Substitutions in a minibinder against a bacterial RES domain-containing protein

The target was a bacterial RES domain-containing protein.

Target sequence: MRVWRICRKPYVDIALDGIGGMYTSGRWHIKGHPIVYTATSAALAALEVLVHVDPLTAPTDLRLLAIEIPDDLTTEVLEPVTLPEDWHSVPAPASLQALGSSWLTSGRTAALNVPSAVITVERNFLLNPRHPEAQKIRIISDEAFTFDTRLL

Starting binder sequence: MLLSDEEYEEMEEQFDEKFEREGPEYAERFRKLSKEKKRKLQDIYYMQLSGDGEFDPEELLEAVE

In silico complex, binder last:
Amino acid sequence: MRVWRICRKPYVDIALDGIGGMYTSGRWHIKGHPIVYTATSAALAALEVLVHVDPLTAPTDLRLLAIEIPDDLTTEVLEPVTLPEDWHSVPAPASLQALGSSWLTSGRTAALNVPSAVITVERNFLLNPRHPEAQKIRIISDEAFTFDTRLL
Amino acid sequence: MLLSDEEYEEMEEQFDEKFEREGPEYAERFRKLSKEKKRKLQDIYYMQLSGDGEFDPEELLEAVE
């Protein structure tokens, strides 16, 4: 299956390493946990970046990465009905950060399929770079990406 | 280094303004960082763009202080 991630050109070679998660927390992790956030469509990947873009620091060297995940990669699925009612709030609830961090440390699956807080009917895939199956995940395309100026 | 010296210097002015908007105390903490730590902070910020997390000035500064 295919998932999508956008990053700046200098960081493409480490895009699957999850290094940012060591230093900062996100919706599904507490800092100190390598993790890779991907989306199930290129449009969703673009929106996930867009909600965090600050015009002051907006990059001009973005790359759109297509990532191939084996169809048999171990995956756990979370549905909104099993999550706290405020799972999509901004800022992210601590309970989601704990839940995702518990999944990472457990090593149960290589991927976690979660709802998007940006488009709640769509899905994101969280990847555990420390899981043994992570080495089966590959970047298969890398293309220049620019937001349409009407979106900024 | 992932970027040129000129690229990091241009970003330094952008990040100074960004932290000032969050609070003058954050901008002062950023200004006190060594050149190496400012660059690490900038790299961390851009590594998390793809929905990895929200901008948190305290967390970014703590990561390099």
């Amino acid at each position: 299956m295919r998932v999508w991630r956008i990053c700046r050109k200098p960081y493409v070679d480490i895009a699957l390493d999850g290094i940012g998660g060591m230093y900062t927390s996100g919706r599904w992790h507490i800092k100190g946990h390598p993790i890779v956030y991907t989306a199930t469509s290129a449009a969703l990947a673009a929106l996930e970046v867009l909600v965090h873009v600050d015009p002051l620091t907006a990059p001009t060297d973005l790359r759109l990465l297509a990532i191939e995940i084996p169809d048999d990669l171990t995956t756990e699925v979370l549905e909104p009905v099993t999550l706290p009612e405020d799972w999509h709030s901004v800022p992210a609830p601590a309970s989601l950060q704990a839940l995702g961090s518990s999944w990472l440390t457990s090593g149960r699956t290589a991927a976690l399929n979660v709802p998007s807080a940006v488009i709640t009917v769509e899905r994101n895939f969280l990847l555990n770079p420390r899981h043994p199956e992570a080495q089966k995940i590959r970047i298969i395309s890398d293309e220049a990406f620019t937001f349409d100026t009407r979106l900024l | 280094m992932l970027l040129s010296d000129e690229e990091y210097e241009e970003m330094e002015e952008q990040f100074d303004e960004k932290f000032e908007r969050e609070g003058p105390e954050y901008a002062e903490r950023f200004r006190k960082l060594s050149k190496e730590k400012k660059r690490k902070l900038q790299d961390i910020y851009y590594m998390q763009l793809s929905g990895d997390g929200e901008f948190d000035p305290e967390e970014l500064l703590e990561a390099v202080e």

All structures and binding effects described here were predicted by computation, and none were measured.

The first candidate, L2->M with S50->Y, was predicted to impair binding severely. Binder S50, in helix 3, had hydrogen bonded to the backbone of target I6. Tyrosine gave that up to lie against target Y37, E48 and V49, while binder F15 and Y45 lost hold of target T57. Binder M2 also lost the leucine's contact with target Y11. The bulky ring may have shifted the helix, though neither substitution was tested alone.

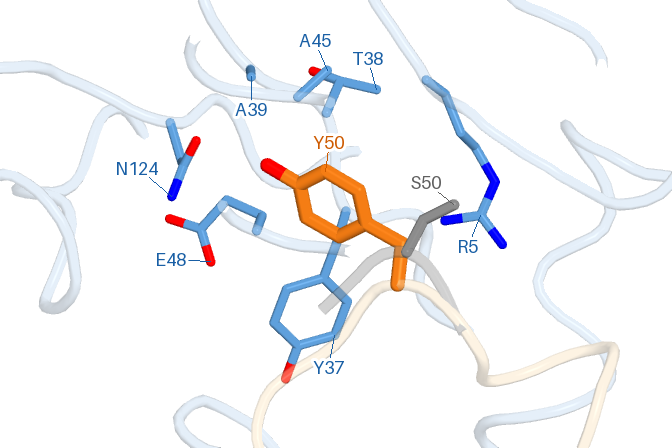
S50->Y near target Y37, E48 and N124, with the old side chain in gray, the new one in orange and target residues in blue. Here and below, any dashes link polar atoms that lie close in one sampled model; the description keeps to bonds found in a majority of the models.

With M47->I and D52->W, predicted affinity rose. Binder I47 kept the methionine's contacts with target Y11, I14 and I19, but not its backbone hydrogen bond to R5. In the loop after helix 3, binder W52 traded a salt bridge with target R5 for broad contact with Y37, T38, A39, E48, V49 and N124. The backbones of binder W52 and G53 also hydrogen bonded to target H52. Burial of the large indole ring probably outweighed the lost charge pair. This candidate became the parent sequence.

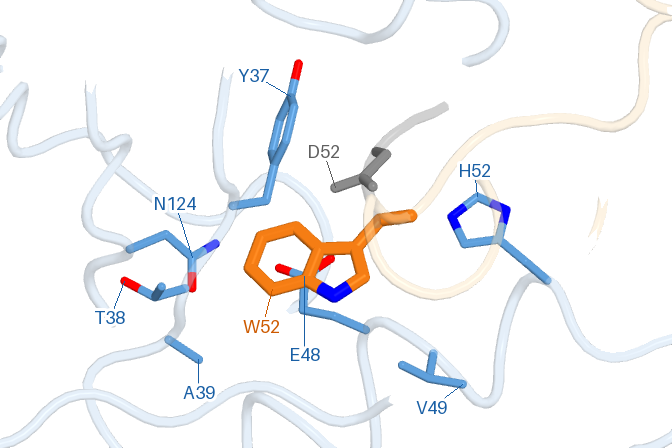
D52->W among target Y37, T38, A39, E48, V49, H52 and N124.

K18->L with G51->D was predicted to improve binding, and both were carried forward. Binder G51 had only grazed target R5 and Y37, whereas aspartate formed a salt bridge with the arginine and rested against the tyrosine. In helix 1, binder L18 kept contact with target L56 but lost T57 and the lysine's salt bridge to D54. Giving target R5 an acidic partner again was a plausible source of the gain, although the leucine may have contributed.

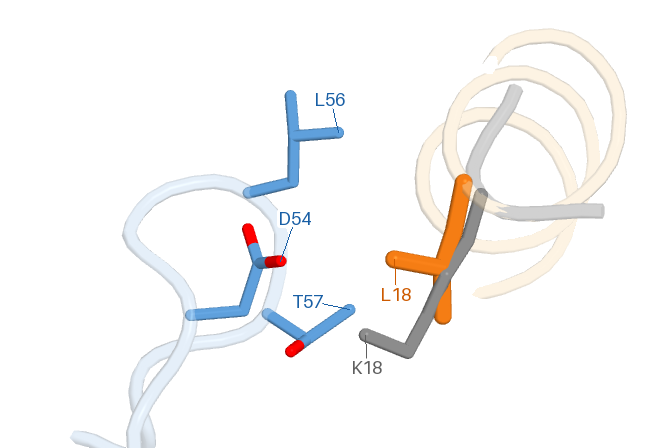
K18->L beside target D54, L56 and T57.

The candidate carrying E17->H and S50->A left predicted affinity about level, so the parent sequence stayed. Binder H17 touched target L56 as the glutamate had. Binder A50 lost the serine's hydrogen bond to the backbone of target I6, but retained its own backbone bond to R5 and its contact with C7. This suggested that small size mattered more here than the hydroxyl.

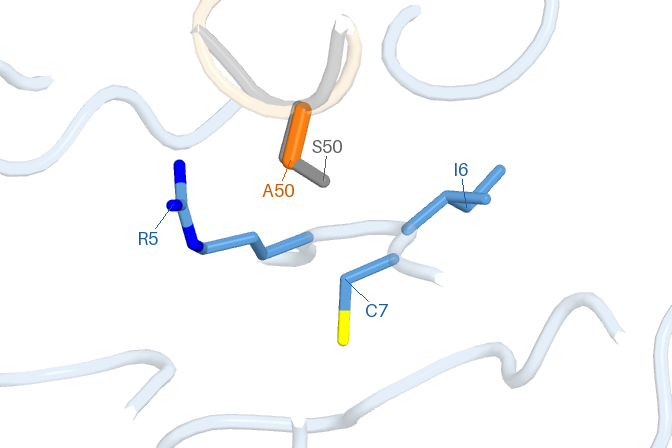
S50->A alongside target R5, I6 and C7.

Y46->K with E59->N made the design much less likely to bind, by the model. The ring of binder Y46 had lain against target R8, Y11, T57 and P59, with a hydrogen bond to the T57 backbone. Lysine kept only target R8 and P59, and brought a positive charge toward that arginine. In helix 4, binder N59 lost the glutamate's hydrogen bond to the backbone of target S25 and merely brushed T24. Either loss could have contributed.

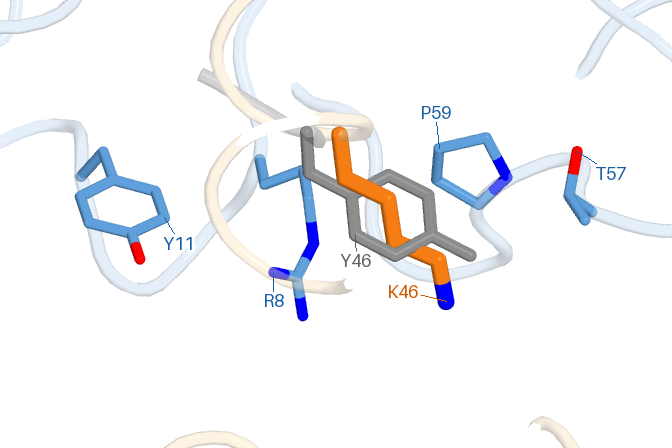
Y46->K with target R8, Y11, T57 and P59.

Combining L2->I and D51->F was strongly disfavored by the calculation. Binder I2 still touched target Y11 and added P10. Binder F51 reached target G20, T24, G26, H29 and Y37, but the salt bridge to R5 was gone, and binder I47 came away from target I19. The added nonpolar surface apparently could not replace the charge pair.

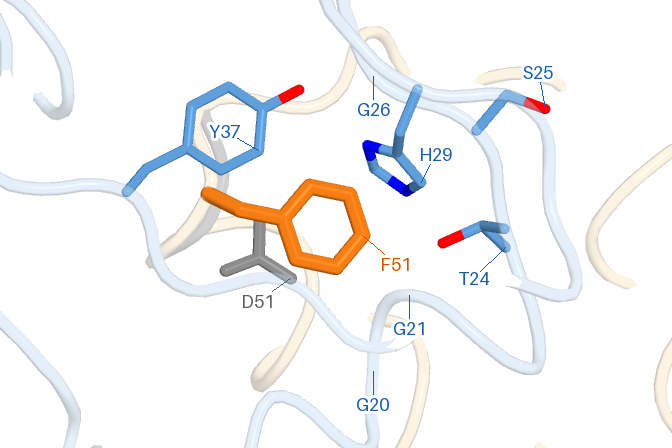
D51->F near target G20, T24, G26, H29 and Y37.

L3->F and M11->D together made little difference to predicted binding and were not kept. Binder F3 added target R8 to the leucine's contacts with P10 and Y11, while binder position 11 stayed at the fringe of target R8 with either side chain. Extra contact near the binder's N-terminus brought no evident benefit in this pairing.

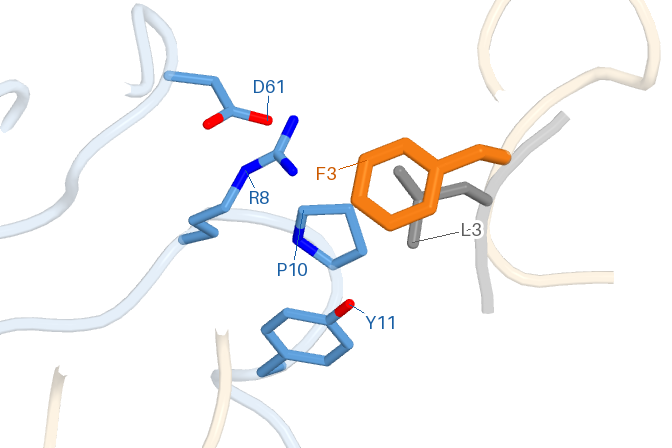
L3->F beside target R8, P10, Y11 and D61.

With E59->H and A63->F, the design was about as likely to bind as before, by the model, and the parent sequence was retained. Binder H59 exchanged contacts with target T24 and S25 for a hydrogen bond to the Y23 backbone and contact with K31. Binder F63 settled against target Y23, which alanine had scarcely reached. Helix 4 seemed able to meet this surface in more than one way.

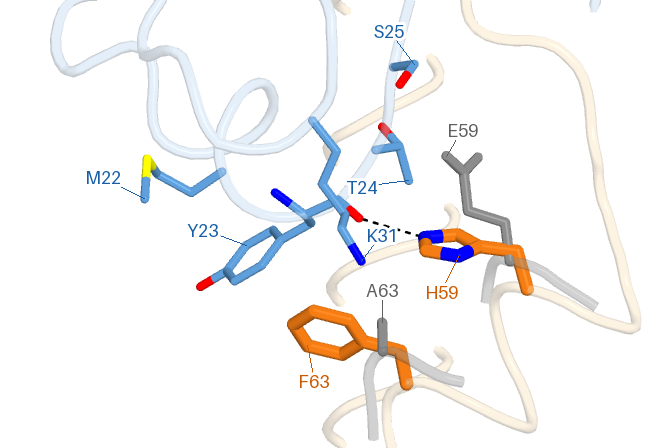
E59->H and A63->F near target Y23, T24, S25 and K31.

After Q14->W and S50->W, predicted affinity fell sharply. Binder W14 made firmer contact with target T57 than glutamine had. Binder W50 pressed against target I6, C7 and R8 without the serine's bond to I6, and neighboring binder L49 lost target V49, V53 and P59. Taken with the tyrosine and alanine results, this suggested that a large ring at binder position 50 pried helix 3 out of place.

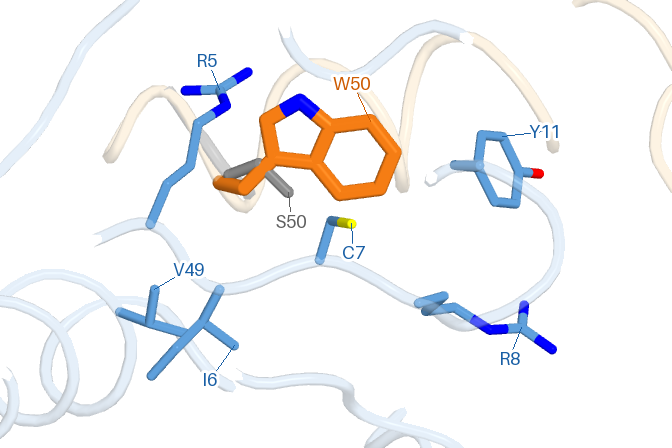
S50->W among target R5, I6, C7, R8 and V49.

The pair I44->L and I47->Y was roughly neutral in the calculation and was not adopted. Binder L44 met target Y23 just as isoleucine had. Binder Y47 kept target Y11 and I19 and extended to I14 and G20. There appeared to be room for a ring at this position, with no clear reward for filling it.

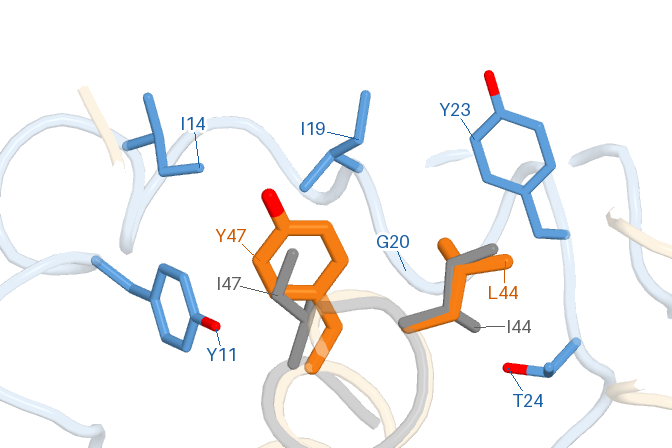
I47->Y and I44->L with target Y11, I14, I19, G20 and Y23.

F15->Y with L60->S was predicted to impair binding greatly. Binder Y15 preserved the contact with target T57, and binder S60 lost only a marginal one with target T24, so the direct contacts did not explain the result. Nearby, binder E59 lost its bond to the target S25 backbone. One possibility was that these nonpolar residues had supported the binder's own fold.

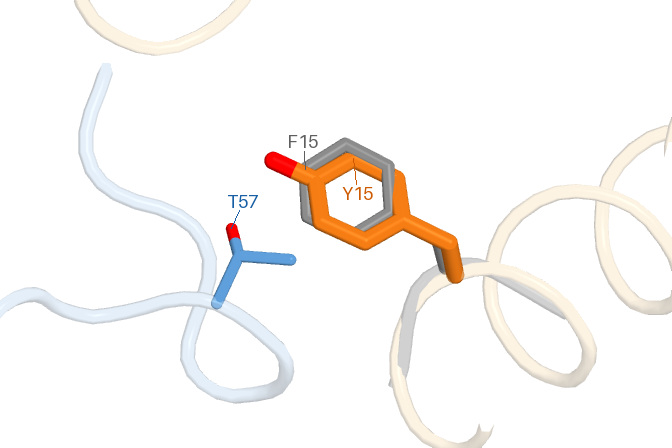
F15->Y next to target T57.

For the candidate with K40->L and W52->G, predicted affinity fell. Binder L40 maintained the lysine's contact with target Y23. Glycine, however, vacated the surface that binder W52 had covered between target Y37, E48 and N124, and the backbone bond to target H52 disappeared. The missing indole was the likelier cause, perhaps compounded by a more flexible loop.

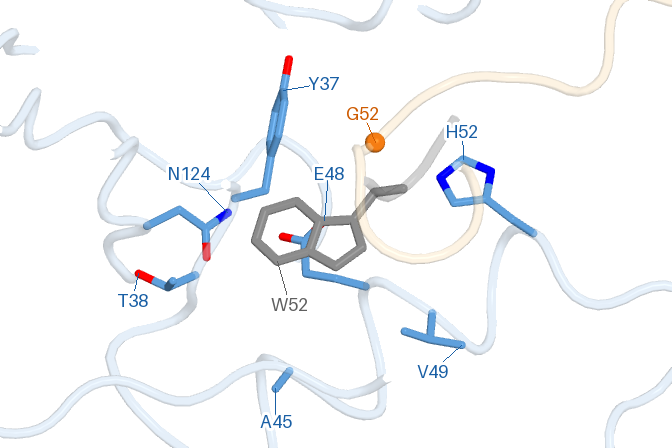
W52->G near target Y37, T38, E48, V49, H52 and N124.

Y46->I plus W52->D was heavily disfavored by the calculation. Binder I46 held on to target R8 and P59 but lost Y11 and T57, including the backbone hydrogen bond. Binder D52 found a salt bridge with target R27 and hydrogen bonded to H52, yet surrendered most of the tryptophan's packing and sat close to the negative charge of target E48. Removing both aromatic side chains and adding repulsion probably combined to do the damage.

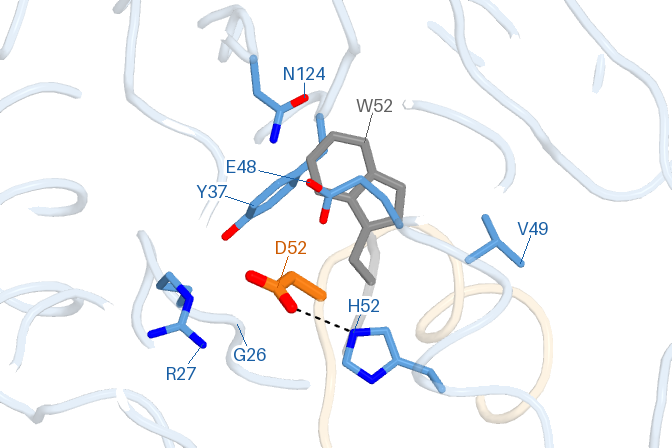
W52->D with target R27, Y37, E48 and H52.

A candidate with L49->D and E59->F was far less likely to bind, by the model. Binder L49 had nestled among target V49, H52, V53 and P59, whereas aspartate only skimmed H52, and binder S50 lost its bond to target I6. Binder F59 touched target T24 and K31 but made no bond to S25. Since histidine had been tolerated there, the stronger suspect was the charge introduced at binder position 49, facing a largely nonpolar patch.

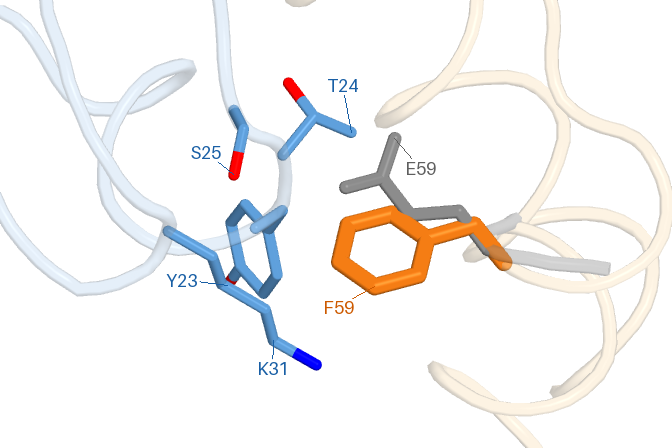
E59->F beside target Y23, T24, S25 and K31.

L2->A with L3->S left predicted affinity essentially unchanged, and the parent sequence stood. The binder's leucines had covered target P10 and Y11, which the shorter side chains hardly reached. Those leucine contacts therefore seemed to contribute little, as often happens at a mobile chain end.

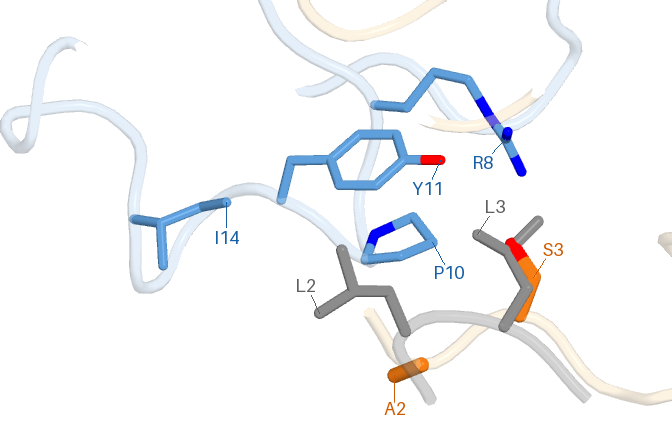
L3->S and L2->A near target R8, P10, Y11 and I14.

L2->Y with E17->Q was favored by the calculation and became the parent sequence. Binder Y2 kept target Y11 and also reached I14, while binder Q17 stayed against target L56. The ring may have helped by covering more nonpolar surface, or removing a negative charge may have suited the region around target D54. The pairing could not separate these explanations.

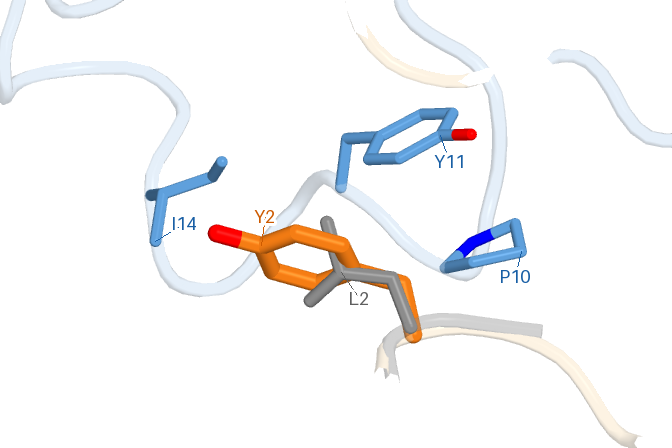
L2->Y with target P10, Y11 and I14.

Introducing L3->Y and E59->R was predicted neither to improve nor to impair binding appreciably, and neither was kept. Binder Y3 hydrogen bonded to target R8 and D61, retaining P10 but leaving Y11. Binder R59 had no lasting contact in place of the glutamate's with target T24 and S25. Unless the effects cancelled, both positions were permissive, in line with the earlier neutral candidates.

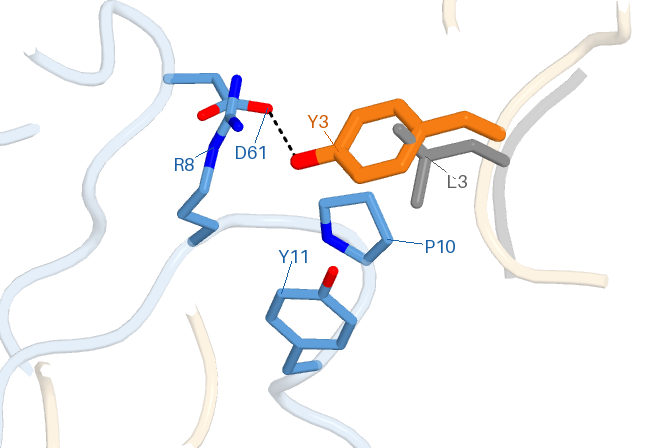
L3->Y beside target R8, P10, Y11 and D61.

F15->L and W52->L lowered predicted affinity. Binder L15 nearly lost contact with target T57. Binder L52 still met target Y37 and E48 and made a backbone-to-backbone hydrogen bond with R27, but no longer engaged T38, A39, V49, H52 or N124. Leucine was probably too small to stand in for tryptophan, although the helix 1 substitution may have shared the cost.

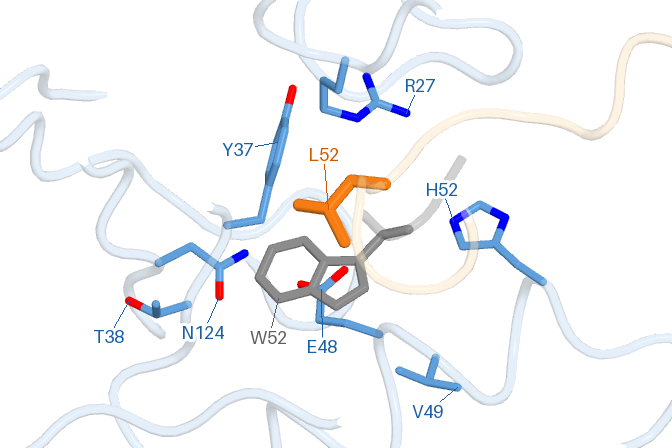
W52->L among target R27, Y37, E48, V49, H52 and N124.

D43->Y with Y46->M was predicted to impair binding. Binder Y43 lay against target Y11 and Y23 but lacked the aspartate's hydrogen bond to Y11. Binder M46 kept the tyrosine's neighbors without its bond to the target T57 backbone, and binder Y2 slipped off target Y11 and I14. The lost hydrogen bonds may have mattered even where packing survived.

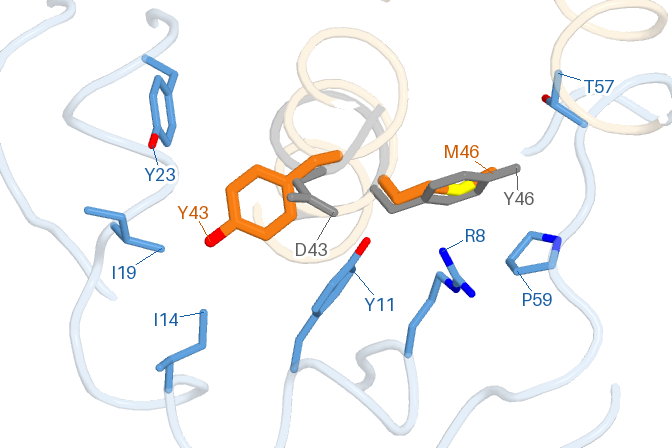
Y46->M and D43->Y with target R8, Y11, Y23, T57 and P59.

The best design overall carried L2->Y, E17->Q, K18->L, M47->I, G51->D and D52->W. Its predicted affinity was far above that of the starting binder, and its interface was modelled with confidence.

Final binder sequence: MYLSDEEYEEMEEQFDQLFEREGPEYAERFRKLSKEKKRKLQDIYYIQLSDWGEFDPEELLEAVE

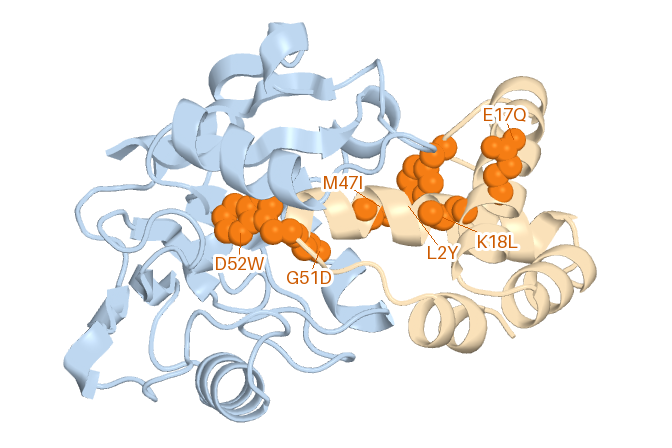
The whole final complex, with the target in pale blue, the binder in pale orange and side chains that differ from the start as orange spheres.

Against this target, the predictions favored an interface carried by the binder's helix 3 and the following loop, though paired substitutions made each residue's role an inference. They favored tryptophan at binder position 52 to span target Y37, E48, V49 and N124, and aspartate at binder position 51 to pair with target R5. Binder position 50 did best with a small side chain such as serine or alanine, position 49 with a nonpolar leucine facing target V49 and P59, and position 46 with a tyrosine that both packed and hydrogen bonded to the target T57 backbone.

Binder positions 44 and 47 accepted other largely hydrophobic side chains, positions 3 and 59 tolerated varied chemistry, and tyrosine at position 2 may have helped. The binder changes to avoid, by the model, were large rings at 50 or 51, a negative charge at 49, a smaller residue at 52, replacement of Y46, and the combination of F15->Y with L60->S.